Minibinder design against a bacterial HIT family protein

The target is a bacterial HIT family protein with this sequence: MSTVFSKIIAGELPGRFVWKDPEVVAFLTIAPVAPGHTLVVPRAEVDRWTDLEPALLTRLNEVAQAVGKAVVGGLGAARAGYLIAGFEVPHTHIHIFPADDMSGFDLSLADPDAPAEESDAAAETIRRSLRELGYGEFVPEA

The starting binder is an 80-residue minibinder: SEARRRLFYLIKLLALLSQMEKEGLEEEHRDIYDFIESILDDPSLTAEELREKAREVIERAYENGIITEDNYDFYMRLLR

All structures and binding effects described here are computed predictions, and none was measured experimentally.

The first design, R4V/A15N, takes the starting binder as its reference. In binder helix 1, R4 rests against target I30 and hydrogen-bonds to the backbone of target P112 and A114, close to the like-charged target R16. Binder A15 meets target E88. The variant is predicted to be affinity-lowering and is set aside. Valine only grazes target I30 and P112, while asparagine keeps the E88 contact. The lost hydrogen bonds may matter here, but so may asparagine's poor fit to a helix.

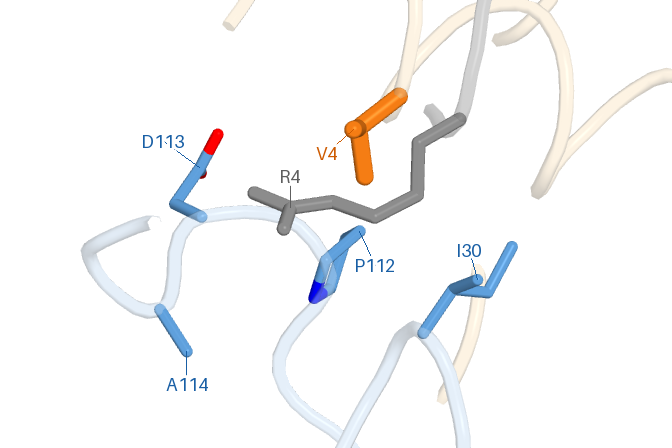
R4V beside target I30, P112, D113 and A114, with the old side chain gray, the new one orange and target residues blue. In every panel, a dashed line is a polar contact in that particular model; the discussion ignores those that don't recur across predictions.

R4Q/S18D replaces the same arginine along with binder S18, which has no lasting target contact. This pair tends to improve predicted binding, and it becomes the reference. Glutamine keeps the backbone hydrogen bonds without placing a positive charge near target R16. Aspartate lies against target T3 and P90 and hydrogen-bonds to the backbone of target V4. Binder L7, L14 and K22 gain contacts, while F8, K12 and A15 lose some. Reduced repulsion and the added hydrogen bond are both plausible causes.

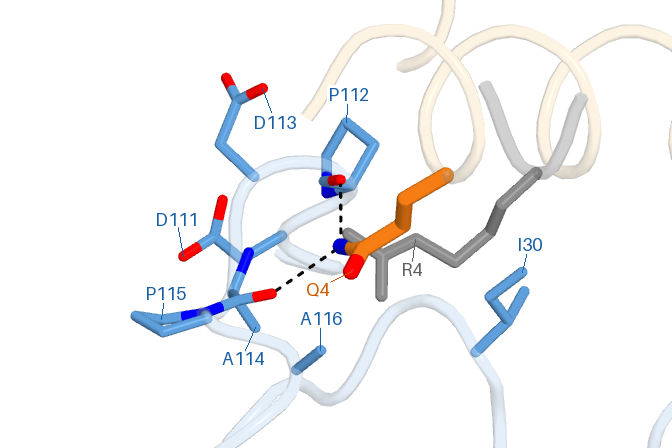
R4Q beside target I30 and the stretch from D111 to A116.

F8R/A15P changes binder F8, which nestles against target I30, A31 and P112, and binder A15, now only brushing target E88, V89 and P90. Judged against the reference, it confers greatly diminished predicted binding. No reliable bound arrangement emerges. A charge on a nonpolar patch and a proline within a helix could each be responsible.

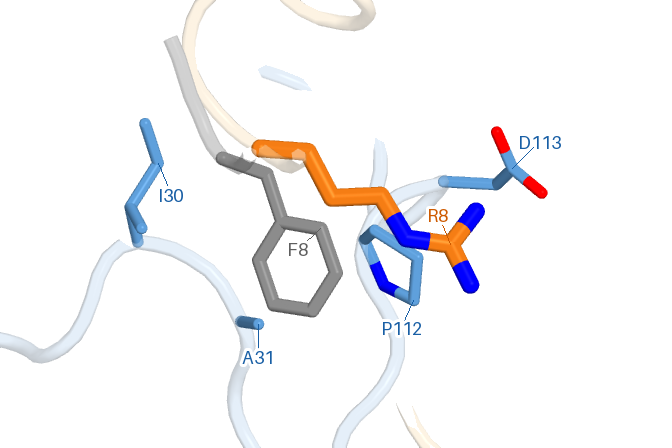
F8R laid onto the earlier design's pose, with target I30, A31, P112 and D113.

K12Q/R80I alters binder K12, which forms a salt bridge with target E88, and binder R80, which skims target S108 and A110. Where these substitutions are made, computed affinity falls sharply. Neither new residue holds a target contact, although binder N71 now meets target F87. Losing the charge partner for target E88 is a likely contributor, though its effect is not isolated.

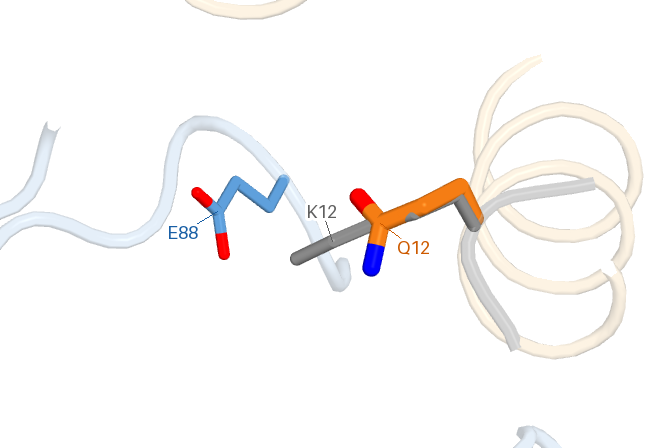
K12Q beside target E88.

R5N/F8R/N71L replaces binder R5, salt-bridged to target D113, together with F8 on its nonpolar patch and N71, at the edge of target F87. Introducing them is expected to lower binding greatly. The binder cannot be placed with confidence. F8R has now appeared in two large losses, consistent with that patch disfavoring charge, though the missing salt bridge could also count.

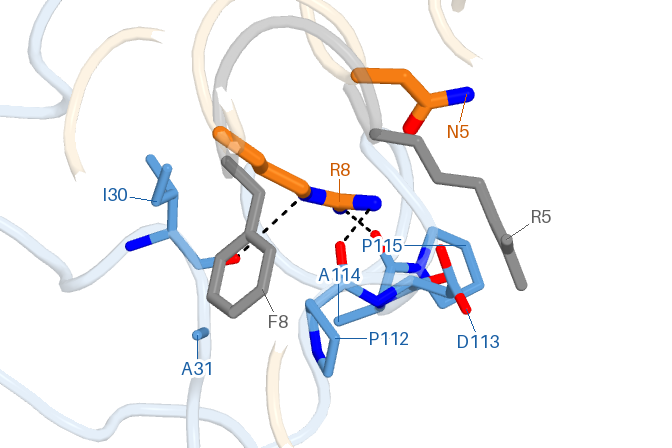
F8R and R5N with target I30, A31, P112 and D113.

K12L/L14Y changes the binder lysine paired with target E88 and the leucine touching target V4. The variant is predicted to bind less avidly than the reference. Tyrosine reaches across target V4, K7 and L13, and binder Q4 and Q19 gain hydrogen bonds. However, binder L12 has no lasting contact, and binder Y75 no longer leans on target E88. Weaker engagement of that glutamate may outweigh the gains.

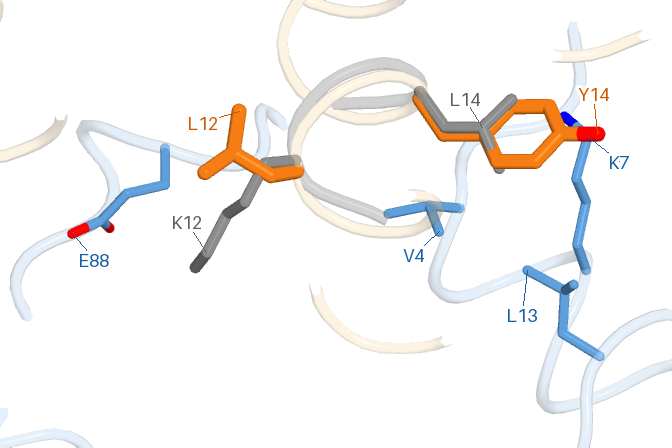
L14Y and K12L with target V4, K7, L13 and E88.

R5N/A15W/L78N replaces the binder's partner for target D113, its small alanine near target E88, and L78 in helix 4, which rests on target S108. The variant is computed to be strongly affinity-lowering. There is no trustworthy complex to inspect. Crowding by tryptophan, the lost charge pair and a polar replacement for leucine are all possible causes.

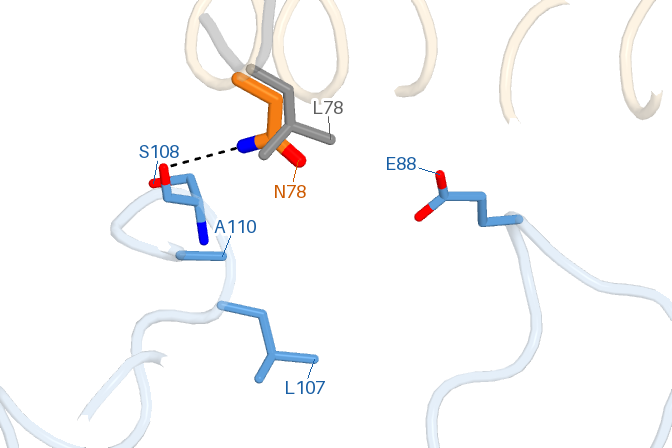
L78N with target E88, L107, S108 and A110.

Consider L7A/F8I/R80Q, where binder L7 covers target P14 and I30, F8 covers the adjoining patch, and R80 lightly meets target S108 and A110. This combination tends to worsen predicted binding severely and leaves the binder's placement uncertain. Shrinking neighboring hydrophobic side chains probably removes much of the cover over target I30.

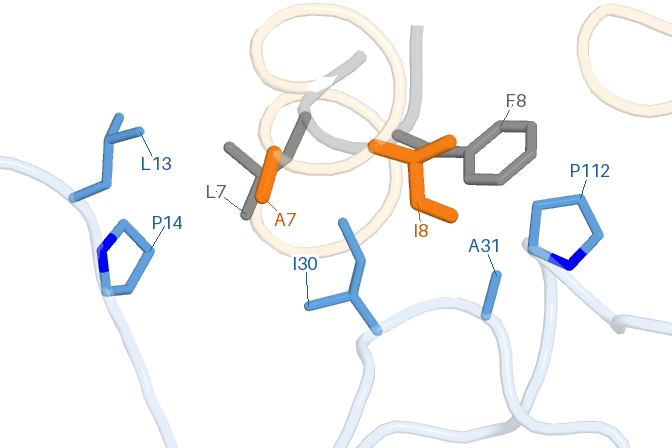
F8I and L7A with target L13, P14, I30, A31 and P112.

Q4V/D18Y replaces the binder residues that hydrogen-bond to the target backbone, Q4 at P112 and A114, and D18 at target V4. Judged against the reference, it confers essentially no change in predicted binding and is not carried forward. Valine settles against target I30, tyrosine finds no stable partner, and the binder shifts. Binder R5, F8 and K12 gain contacts as L7, L14 and K22 lose some. The shift may compensate, which suggests that those hydrogen bonds are not indispensable.

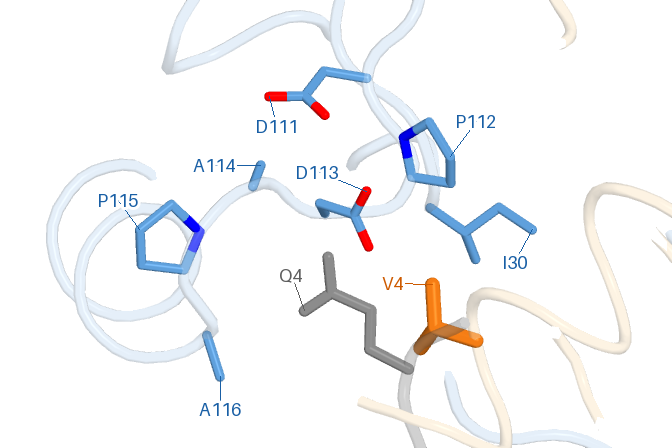
Q4V beside target I30, P112, D113 and A114.

L7V/D18Y/F74N changes binder L7 at target P14 and I30, D18 at target T3, V4 and P90, and F74, which lies across target E88, L107 and S108. With these substitutions, modelled affinity drops steeply, and no dependable pose is found. Since D18Y was tolerated alongside Q4V, suspicion falls more on the shortened residue 7 and the lost ring at 74.

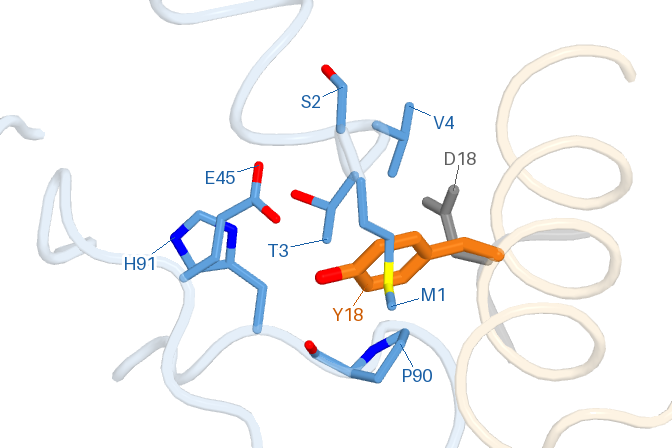
D18Y laid onto the earlier design's pose, with target M1, T3, V4 and P90.

Q4H/L78M exchanges the binder glutamine bonded to target P112 and A114 and the leucine against target S108. Introducing the pair is predicted to lower binding. Histidine turns to target I30, touching it and bonding to its backbone, while methionine spans target S108 and A110. Binder K12 and A15 move against target E88 as binder F74 loses it. These exchanges do not single out a cause.

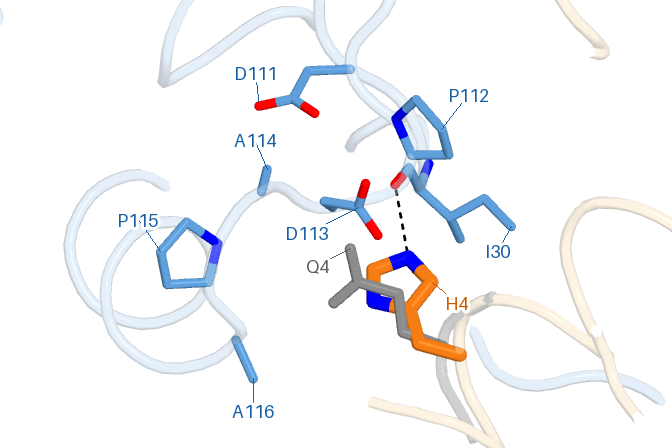
Q4H beside target I30, P112, D113 and A114.

F8G/Q19N/F74E replaces the binder rings at target I30 and L107, plus Q19, which skirts target F87, E88 and P90. The variant is expected to bind far less avidly than the reference. Asparagine bonds to the target E88 backbone and meets P90, but glycine scarcely reaches target I30 and glutamate holds no contact. Binder R77 and L78 also lose interactions with target S108. Removing aromatic surface from both helices is the likeliest explanation.

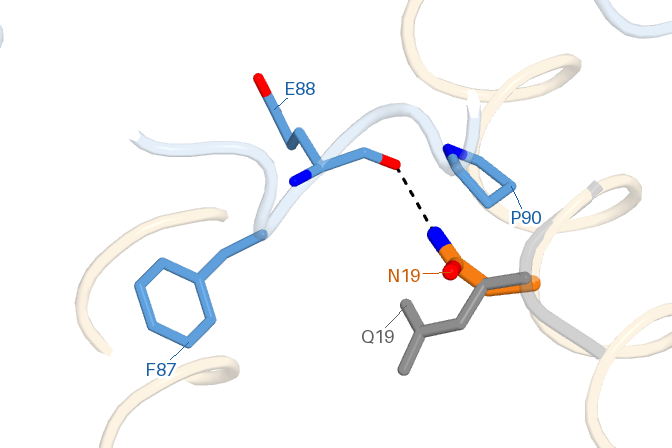
Q19N with target F87, E88 and P90.

R5G/E21L/R77D changes binder R5, paired with target D113, E21, just reaching target M1, and R77, hydrogen-bonded to target S108. The variant is predicted to be strongly affinity-lowering. Leucine settles onto target M1, but glycine loses the salt bridge and aspartate only grazes target S108. Binder F74 and L78 lose contacts too. Stripping positive charge may suit this acidic stretch of the target poorly, and glycine may loosen the helix.

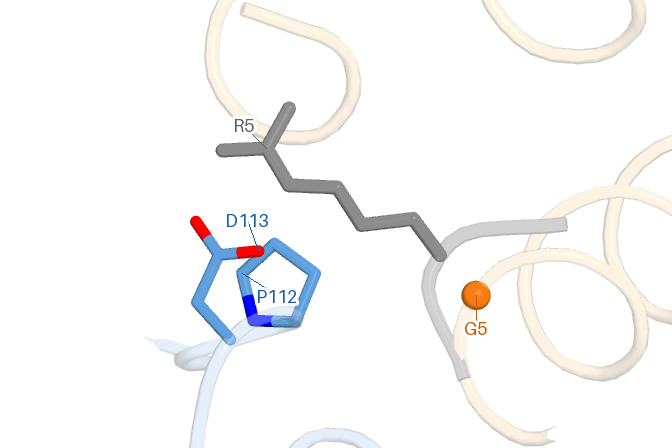
R5G with target P112 and D113.

Consider S1D/Q19M/F74Y, where binder S1 has no regular contact, Q19 lies at the fringe of target F87, E88 and P90, and F74 covers target E88, L107 and S108. The combination tends to improve computed binding and becomes the reference. Tyrosine keeps the ring's contacts and adds a hydrogen bond to target E88. Aspartate merely brushes target A116, as methionine does E88 and P90. The added hydroxyl is an appealing explanation, but no design tests it alone.

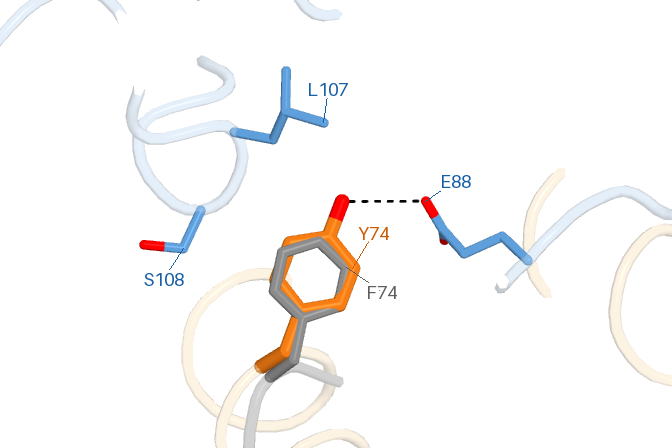
F74Y with target E88, L107 and S108.

L14Y/A15M/K22E alters binder L14 on target V4, A15 in light contact with target V4 and E88 through P90, and K22 against target D47 and P90. Judged against the new reference, it confers diminished predicted binding. Tyrosine adds target K7 and L13, and methionine presses on target V4, F5 and E88, but glutamate sits near the like-charged target D47. Binder Q4 trades partners, Y74 leaves target L107, and R77 loses its bond to target S108. Repulsion and displacement by bulkier residues may both contribute.

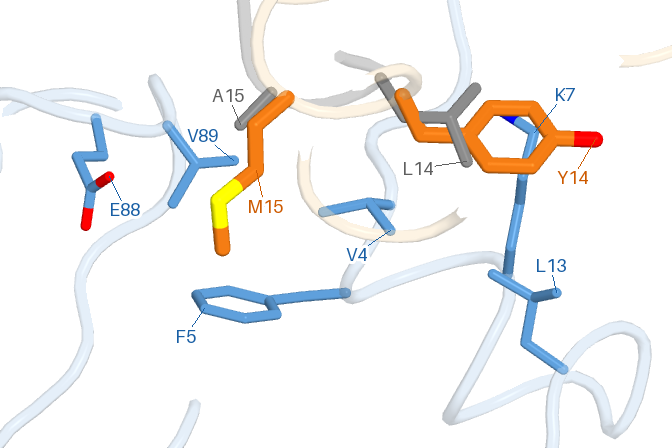
A15M and L14Y with target V4, F5, K7, L13, E88 and V89.

A15M/M19Q changes two binder residues that only skim the target around E88 and P90. Where it is made, predicted affinity falls sharply. The new methionine lodges against target V4, E88 and V89, while glutamine stays peripheral. Binder Y74 again loses target L107, and R77 no longer rests against target S108. Glutamine at 19 was present in earlier references, so bulk at 15 disturbing helix 4 is a reasonable inference, though M19 may itself be useful.

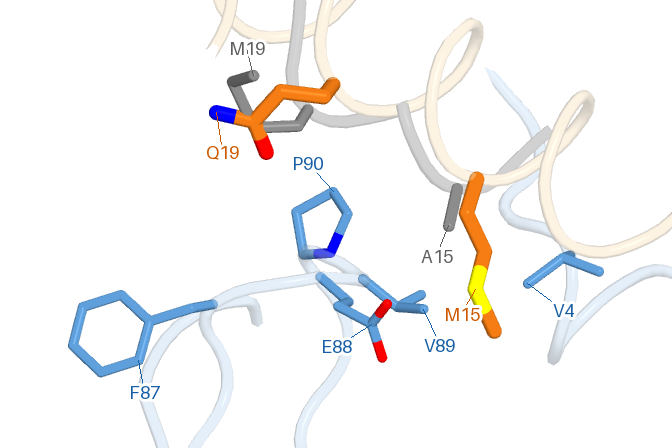
A15M and M19Q with target V4, F87, E88, V89 and P90.

L14Y/L16Q/M19Q replaces binder L14 at target V4, L16, which has no persistent target contact, and M19 near target E88 and P90. Introducing these is expected to lower binding greatly. The complex is too uncertain for contacts to explain the result. Binder L16 might support the fold, and L14Y has accompanied a loss each time, though never alone.

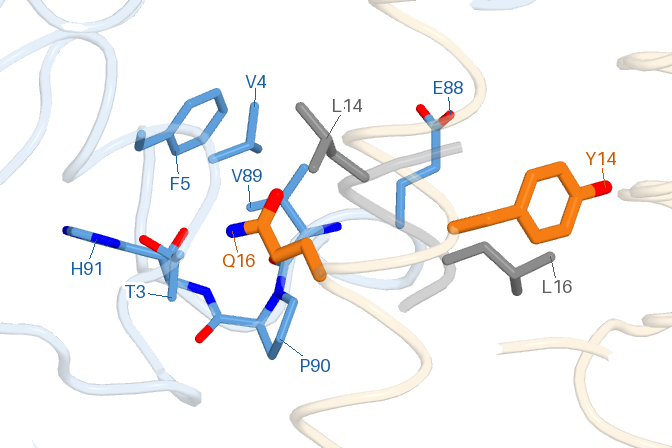
L14Y and L16Q laid onto the earlier design's pose, with target V4, F5, E88 and P90.

F8L/E21L/L78K changes binder F8 on target I30, A31 and P112, E21 against target M1, and L78 against target S108. The variant is predicted to bind far less avidly than the reference, with no convincing bound position. Leucine may cover the nonpolar patch less well than a ring, and lysine may be a poor substitute at 78, but their effects cannot be separated from each other or from E21L.

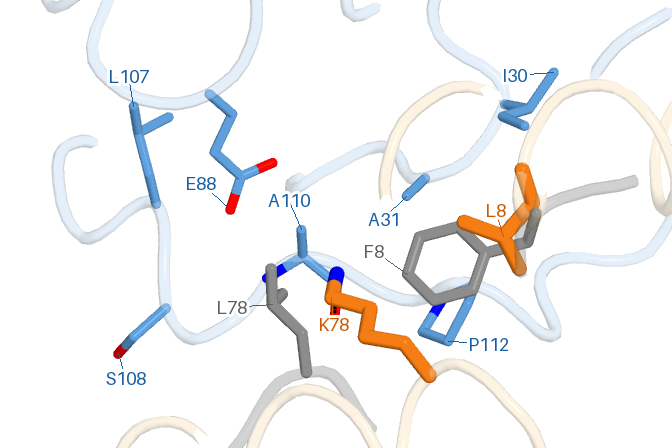
F8L and L78K with target I30, A31, S108 and P112.

The best design overall carries S1D/R4Q/S18D/Q19M/F74Y. It is predicted to bind better than the starting binder, and its interface is modelled with confidence.

Its sequence is: DEAQRRLFYLIKLLALLDMMEKEGLEEEHRDIYDFIESILDDPSLTAEELREKAREVIERAYENGIITEDNYDYYMRLLR

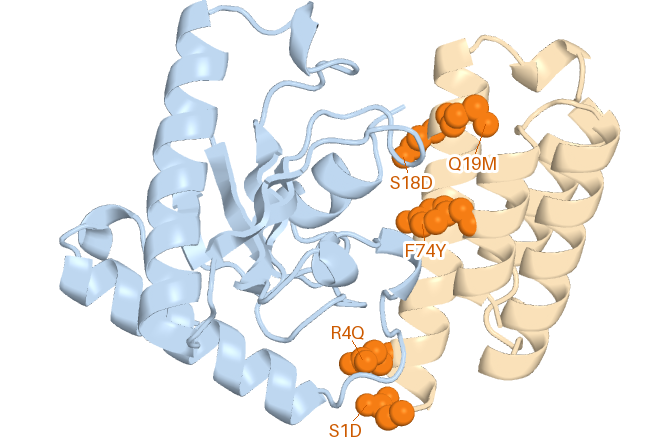
The whole final complex, with the target pale blue, the binder pale orange and side chains that differ from the start as orange spheres.

The predictions favor a hydrophobic face on binder helix 1, with L7, F8, I11 and L14 covering target V4, P14, I30, A31 and P112. Every design replacing L7 or F8 fares far worse, although each carries other substitutions, and I11 is untested. Around this face, they favor positive residues at binder 5 and 12, paired with target D113 and E88. Glutamine at 4 and aspartate at 18 are favored together as partners for the target backbone, though a shifted pose does about as well without them.

On helix 4, the predictions favor an aromatic residue at 74, with tyrosine hydrogen-bonding to target E88 in the best design. They also favor arginine at 77, reaching target D106 and S108, and leucine at 78 against target S108. With the caution that all the evidence comes from combined substitutions, they argue against bulk or proline at binder 15, tyrosine at 14, negative charge at 22, 74 or 77, and giving up the aromatic contacts or salt bridges for extra contact at the edge of the interface.